Substitutions in a minibinder against a STAS-like domain-containing protein from Xanthomonadaceae

The target is a STAS-like domain-containing protein, possibly represented here by a single domain: MNDQVAEADMPREFVYSVAKSYTRFPGGRRRKHGEHSGEEFRESVVLPLLAQYDLITFDLTGSAGYSSGFLDEAFGELGSILGFKEARRRIKIVADDDPDAVETAWQRIRDAASEKRGH

The starting binder is: MSVEEIKEEIEEIKTPEEQKEKKVEAKDVSDAKKEVAKVLDKYYWNKRYRELIKKFWRKYEKYVDDPEELIKVWKEFKKDAKKFVEREAKKQ

Folding the sequences together gives this model.
Amino acid sequence: MNDQVAEADMPREFVYSVAKSYTRFPGGRRRKHGEHSGEEFRESVVLPLLAQYDLITFDLTGSAGYSSGFLDEAFGELGSILGFKEARRRIKIVADDDPDAVETAWQRIRDAASEKRGH
Amino acid sequence: MSVEEIKEEIEEIKTPEEQKEKKVEAKDVSDAKKEVAKVLDKYYWNKRYRELIKKFWRKYEKYVDDPEELIKVWKEFKKDAKKFVEREAKKQ
Repeated sequence: MNDQVAEADMPREFVYSVAKSYTRFPGGRRRKHGEHSGEEFRESVVLPLLAQYDLITFDLTGSAGYSSGFLDEAFGELGSILGFKEARRRIKIVADDDPDAVETAWQRIRDAASEKRGH
Repeated sequence: MSVEEIKEEIEEIKTPEEQKEKKVEAKDVSDAKKEVAKVLDKYYWNKRYRELIKKFWRKYEKYVDDPEELIKVWKEFKKDAKKFVEREAKKQ
């Protein structure tokens, strides 16, 4: 008899707005390209959220724009970490004002997952 | 603010080289975005502006480690931004 968790009936979800919670001005691929790099975002935001939640929605709307290097560093390694199928179950990526960024992020996740699973 | 004043502010957006002429090792992409926004953020929700700025940042990233090409990327952007501002002013 324990005060059993509602979490079994409802997945732990989180919505993270990059523009509101991180920066409107995402930087380049790595920390050497300045602040708010994709590398920093993965280490300080993406990976901690994956450790805490079952489903994370990353809302990319409202920023000044995303480089492909930022998206690759921020999200692409998740394909290696989770595999493509699990990444699709754990992560949503939305960008009302930049659908190309969403497509880029998923392509990088898919590519990394293919290298992991022998595709 | 007049079109001419905005165009002057666009020209005065300092490139990474000009802002950090003693620091040529890395380009701070976030700072560059902040500098552009100081002048052009009023157009953020304008659809034509969004296409212009998205194209610019893709080129910027492509050449972020190539100072000679980055100078050209800035010049093209400043020209295109001034044309955009002129076009928007004509809609009055």

All structures, and the effect of each sequence change, are computed predictions rather than measurements.

The first variant carries K34R, in helix 3 of the binder, and is predicted to bind more weakly than the starting design, which remains the current lead. K34 rests against target F25, whereas the variant cannot be placed reliably on the target. Arginine keeps the positive charge but ends in a broader, flatter group, which may be harder to accommodate in this particular arrangement of the interface.

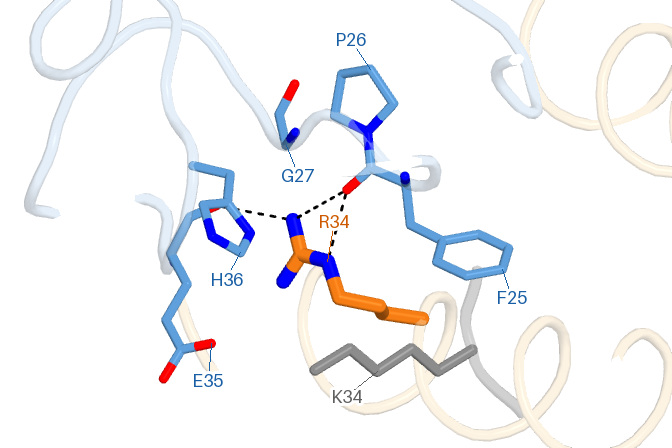
K34R is shown with target F25, P26, G27, E35 and H36, with the old side chain in gray, the new one in orange and target residues in blue. Here and below, any dashes link polar atoms that lie close in one sampled model; the text follows the consensus of the predictions, so the two can differ.

With Y44L, in the binder loop between helices 3 and 4, the complex is predicted to form less readily. Y44 lies against target G62 and S63, hydrogen bonds to their backbone, and also hydrogen bonds to target D97. No dependable binding geometry emerges for the variant. Leucine has neither an aromatic ring nor a polar group, and so probably suits this stretch of target loop less well.

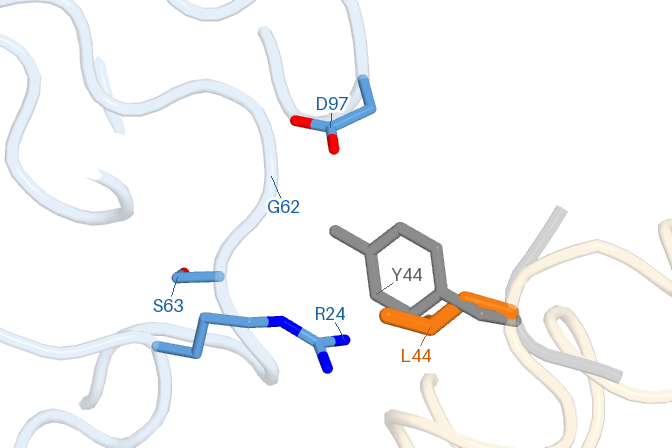
Y44L is laid onto the earlier design's pose beside target R24, G62, S63 and D97.

Predicted affinity decreases following D41S in helix 3. D41 forms a salt bridge with target R24, which the short, neutral serine cannot reproduce. Loss of that charge pair is a likely cause, although the variant's placement is uncertain.

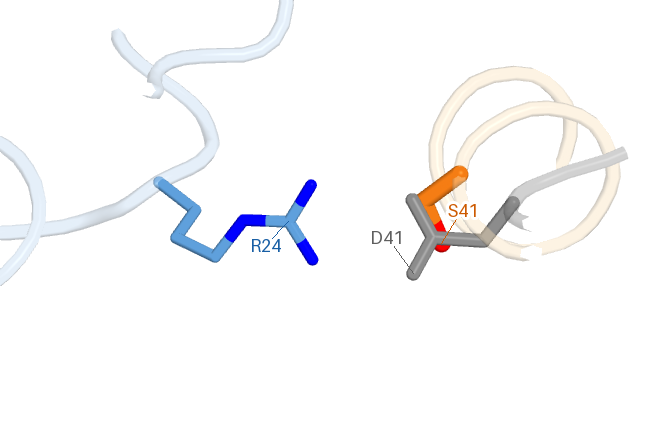
D41S is laid onto the earlier design's pose beside target R24.

P16E, in helix 2, is computed to be unfavorable for binding. P16 has no consistent contact with the target, and the variant has no well-defined pose, so the contacts do not explain the result.

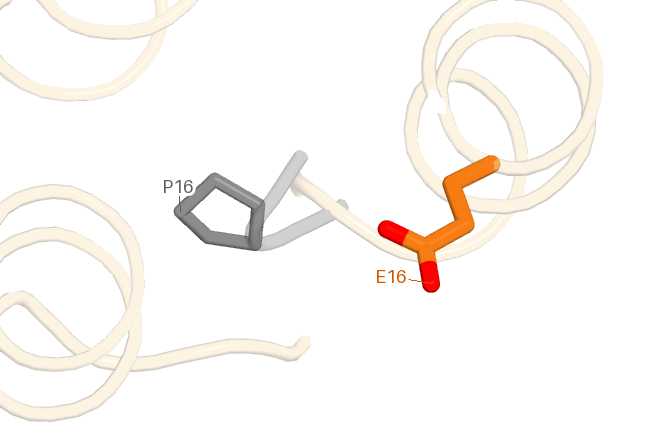
P16E is laid onto the earlier design's pose, with no target residue close enough to draw.

The affinity of the V3E variant is estimated to be lower than that of the current lead. This substitution exchanges a small hydrophobic side chain in helix 1 for an acidic one. V3 does not steadily touch the target and the variant's binding mode is unresolved, which leaves the cause open.

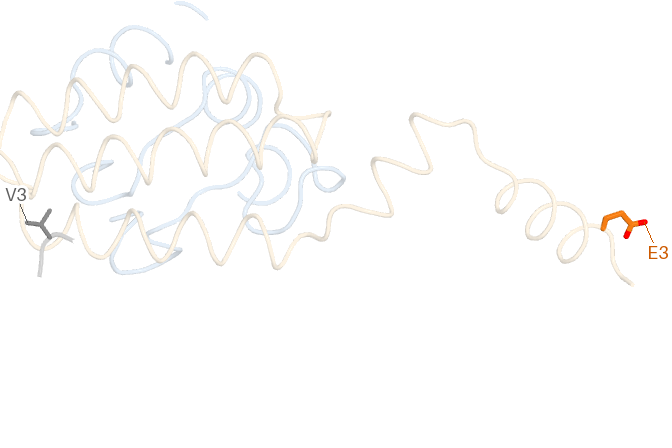
V3E is laid onto the earlier design's pose, with no target residue in drawing range.

The D28N variant is predicted to bind more weakly than the current lead. D28, in helix 3, only grazes target H33 and G34, and the variant cannot be positioned with confidence. Asparagine is similar in shape but neutral, so the charge may matter, though such marginal contacts offer little explanation.

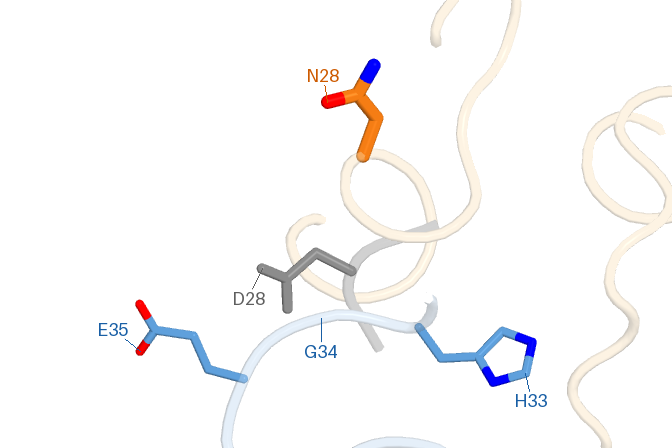
D28N is laid onto the earlier design's pose near target H33, G34 and E35.

Upon E61G, in helix 4, the modelled complex forms less readily. E61 sits against target S67 and S68, and hydrogen bonds to the S68 side chain and the backbone of S68 and G69. These last two residues begin a target helix, where exposed backbone amides commonly welcome a carboxylate. The variant's pose is uncertain, but glycine has no side chain to make these bonds and may also loosen the binder helix.

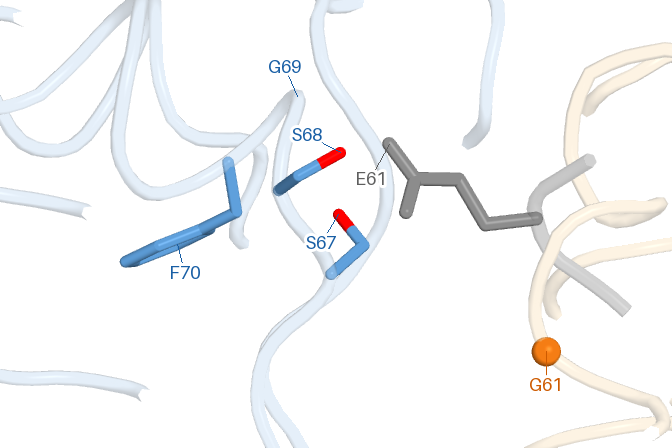
E61G is laid onto the earlier design's pose beside target S67, S68, G69 and F70.

Following R50N, also in helix 4, predicted affinity falls relative to the current lead. R50 lies against target D97 and forms a salt bridge with it, while the variant settles into no clear pose. Asparagine is shorter and uncharged, and is presumably a poorer partner for this acidic part of the target.

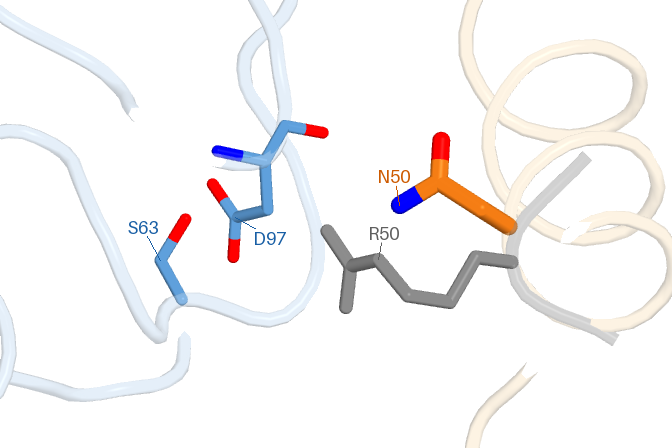
R50N is laid onto the earlier design's pose beside target S63 and D97.

K54Y has an unfavorable predicted effect on binding. K54, one turn further along helix 4, makes only glancing contact with target D98 and D100, and the tyrosine's contacts cannot be assigned. A lysine can attract nearby carboxylates without close packing, and a bulky, neutral ring may forfeit that benefit.

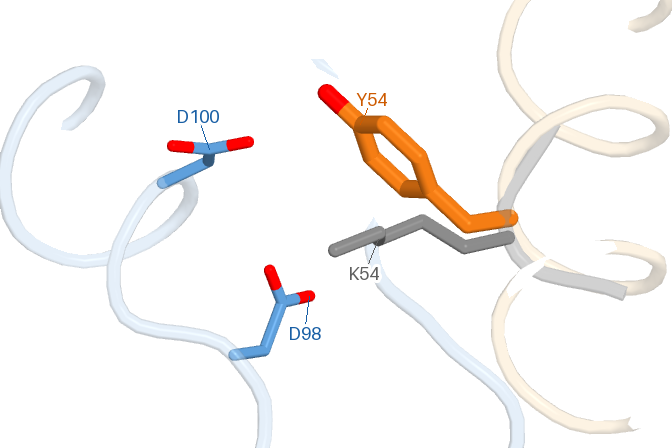
K54Y is laid onto the earlier design's pose near target D98 and D100.

The K34P variant's affinity is estimated to be below that of the current lead. The lysine leans on target F25, whereas the proline variant has no trustworthy placement. Proline lacks the backbone amide hydrogen needed within a helix, so it may distort helix 3 as well as remove this contact.

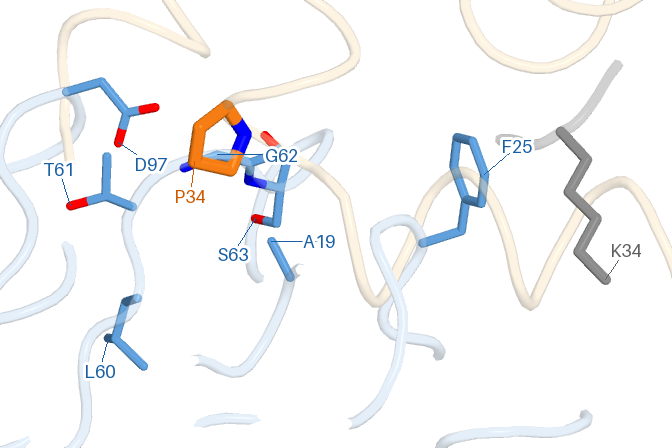
K34P is laid onto the earlier design's pose, with target residues including F25, G62, S63 and D97.

The binder carrying E61P is expected to bind more weakly than the current lead, and its orientation on the target is unresolved. Like glycine, proline cannot supply the glutamate's hydrogen bonds to target S68 and G69. Both residues also disfavor helices, so neither variant separates the loss of the carboxylate from disturbance of helix 4.

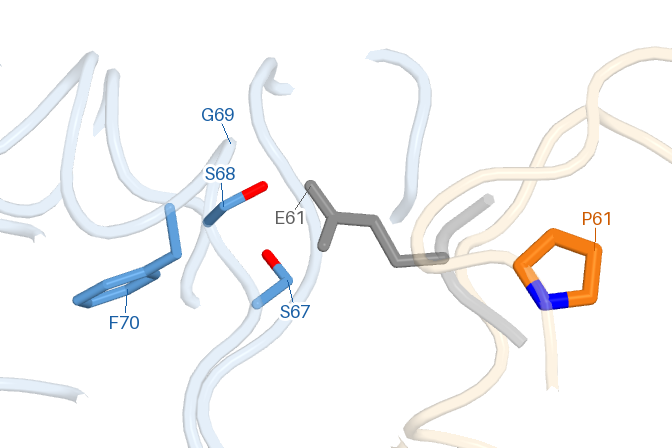
E61P is laid onto the earlier design's pose beside target S67, S68, G69 and F70.

With Y44W, the complex is predicted to form about as readily as before, and the starting design remains the current lead. The variant's pose is too uncertain to show whether tryptophan inherits the tyrosine's contacts with target G62, S63 and D97. Taken with Y44L, the result suggests that this position prefers an aromatic side chain able to donate a hydrogen bond.

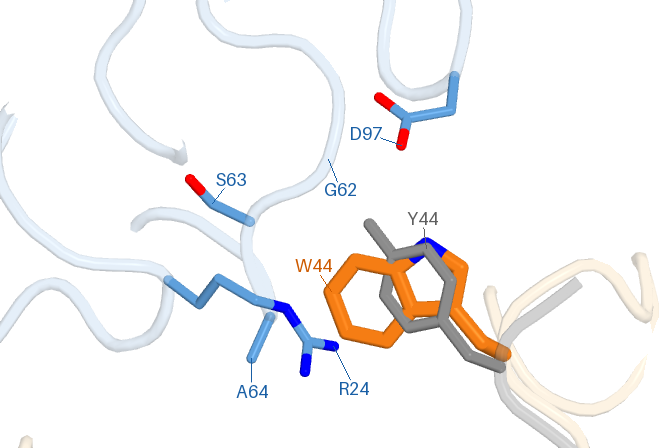
Y44W is shown with target R24, G62, S63, A64 and D97.

Predicted affinity increases greatly following K33I in helix 3, and this variant becomes the current lead. K33 contacts target F25 and A64 and hydrogen bonds to the backbone of target P26 and G65, yet I33 has no persistent target contact. Instead, the binder shifts its pose. Binder S30 and K34 gain hydrogen bonds to the backbone of target H33 and E35, respectively, and binder K38 comes to rest on target F25.

The shift costs binder V29 its contact with target G27, binder Y44 its hydrogen bond to the target S63 backbone, and binder R58 its salt bridge with target D100. One interpretation is that the long, charged lysine holds the binder in a less suitable arrangement, and that its removal lets neighboring residues fit better. A residue with several contacts can thus still be worth replacing.

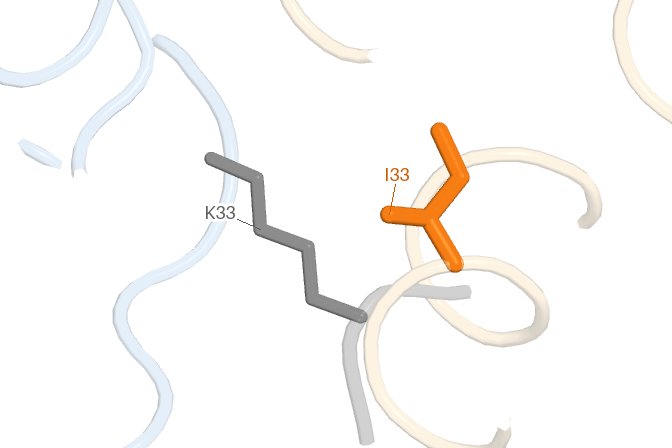
K33I is shown with the earlier binder laid onto the variant's pose, and no target residue is close enough to draw.

R50F, made on the K33I background, is predicted to be unfavorable. In the current lead, R50 lies against target G65, D97 and D98, hydrogen bonds to the backbone of S63 and D97, and forms a salt bridge with D97. Phenylalanine covers the same patch, along with target S63 and A64, but makes none of the polar bonds, which suggests that packing alone is insufficient here. Binder Y44, K54 and E61 also lose packing contacts, and binder E51 approaches the like charge of target D100.

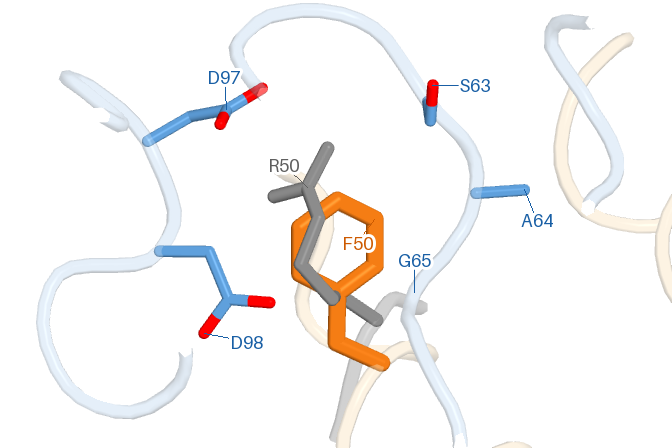
R50F is shown with target S63, A64, G65, D97 and D98.

The affinity of the K54R variant is estimated to be lower than that of the current lead. K54 now both lies against target D98 and forms a salt bridge with it, whereas arginine retains only the salt bridge. Binder E61 gains a contact with target G69, but binder R50 loses its hydrogen bond to the target S63 backbone and its packing against G65 and D98. The bulkier arginine may unsettle its neighbor despite conserving the charge.

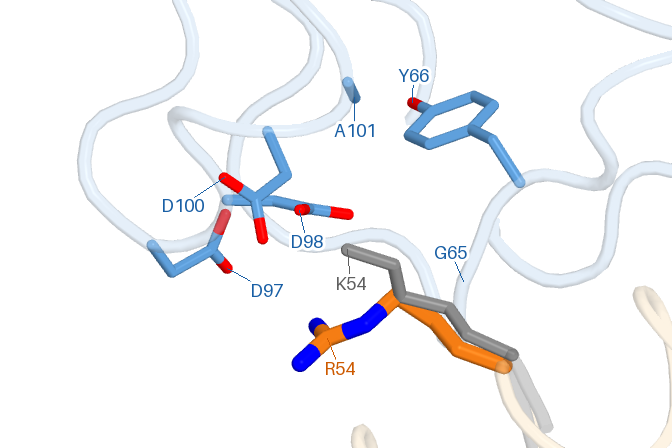
K54R is shown with target G65, Y66, D97, D98, D100 and A101.

The W57S variant is predicted to bind far more weakly than the current lead. W57, in helix 4, spans target G27 and S67, and with serine in its place no reliable complex emerges. A broad indole ring can lie closely against such small residues, and serine probably leaves a gap between these two target loops.

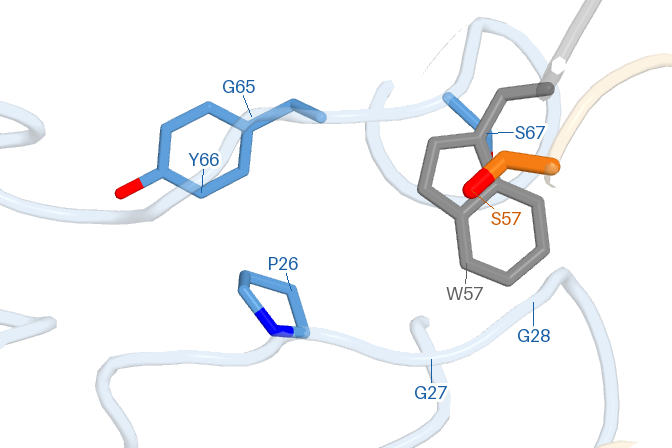
W57S is shown with target P26, G27, G28, G65, Y66 and S67.

Upon I53V, in helix 4, the complex is expected to form less readily. I53 sits against target A64, which valine, one carbon smaller, scarcely reaches. Binder R50 gains contact with A64, and binder E61 gains hydrogen bonds to target S68 and G69. However, binder Y44 loses its packing against target G62, and R50 loses its hydrogen bond to target S63 and its packing against G65. The reach of isoleucine appears to help seat the binder on this loop.

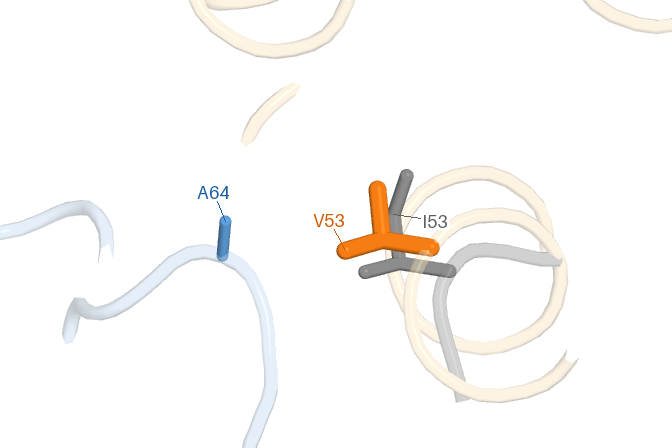
I53V is shown with target A64.

Following K34R, now on the K33I background, predicted affinity increases, and the substitution is kept. K34 touches target F25 and hydrogen bonds to the target E35 backbone. R34 instead hydrogen bonds to the F25 backbone and lies against target P26, G27 and H36. Binder S30 and D31 gain hydrogen bonds to the backbone of target G28 and E35, respectively, and binder W57 extends onto target Y66, while binder V64 loses contact with target H33. The same substitution is unfavorable in the starting design, so its benefit depends on K33I, plausibly because the shifted pose gives arginine room along this loop.

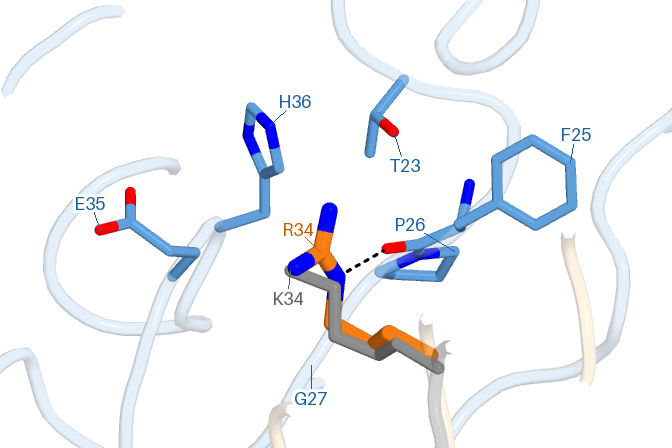
K34R is shown with target T23, F25, P26, G27, E35 and H36.

The best design overall is K33I+K34R, which has a confidently modelled interface and is predicted to bind far more strongly than the starting binder: MSVEEIKEEIEEIKTPEEQKEKKVEAKDVSDAIREVAKVLDKYYWNKRYRELIKKFWRKYEKYVDDPEELIKVWKEFKKDAKKFVEREAKKQ

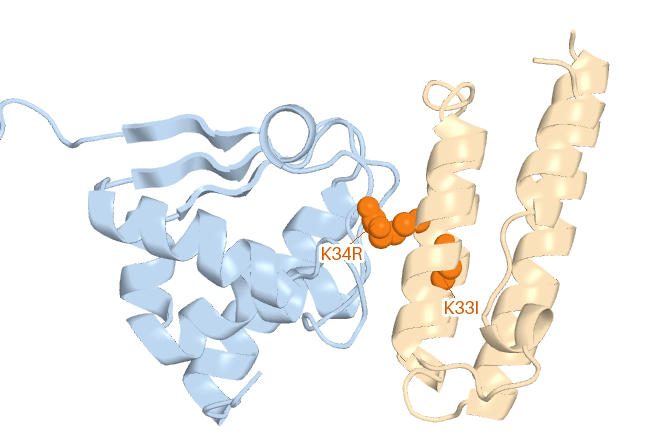
The whole K33I+K34R complex is shown with the target in pale blue, the binder in pale orange and the substituted side chains as orange spheres.

The predictions favor a binder that meets the target's loops with helices 3 and 4. On helix 3, they favor isoleucine over lysine at position 33 and, only alongside that change, arginine at 34 to engage target F25, P26, G27 and H36. Binder S30 and D31 add hydrogen bonds to the target backbone, and an acidic residue at 41 pairs with target R24. Binder position 44 suits tyrosine, near target G62 and D97, and appears to tolerate tryptophan.

On helix 4, the preferred residues are arginine at 50 and lysine at 54 for target D97 and D98, isoleucine at 53 for target A64, tryptophan at 57 across target G27, Y66 and S67, and glutamate at 61 beside target S67. The predictions argue against shrinking binder I53 or especially W57, neutralizing the salt-bridging residues, placing leucine at 44 or arginine at 54, and introducing proline or glycine at contacting helix positions. Glutamate at binder positions 3 and 16 is also disfavored in the starting design, even though neither position steadily touches the target.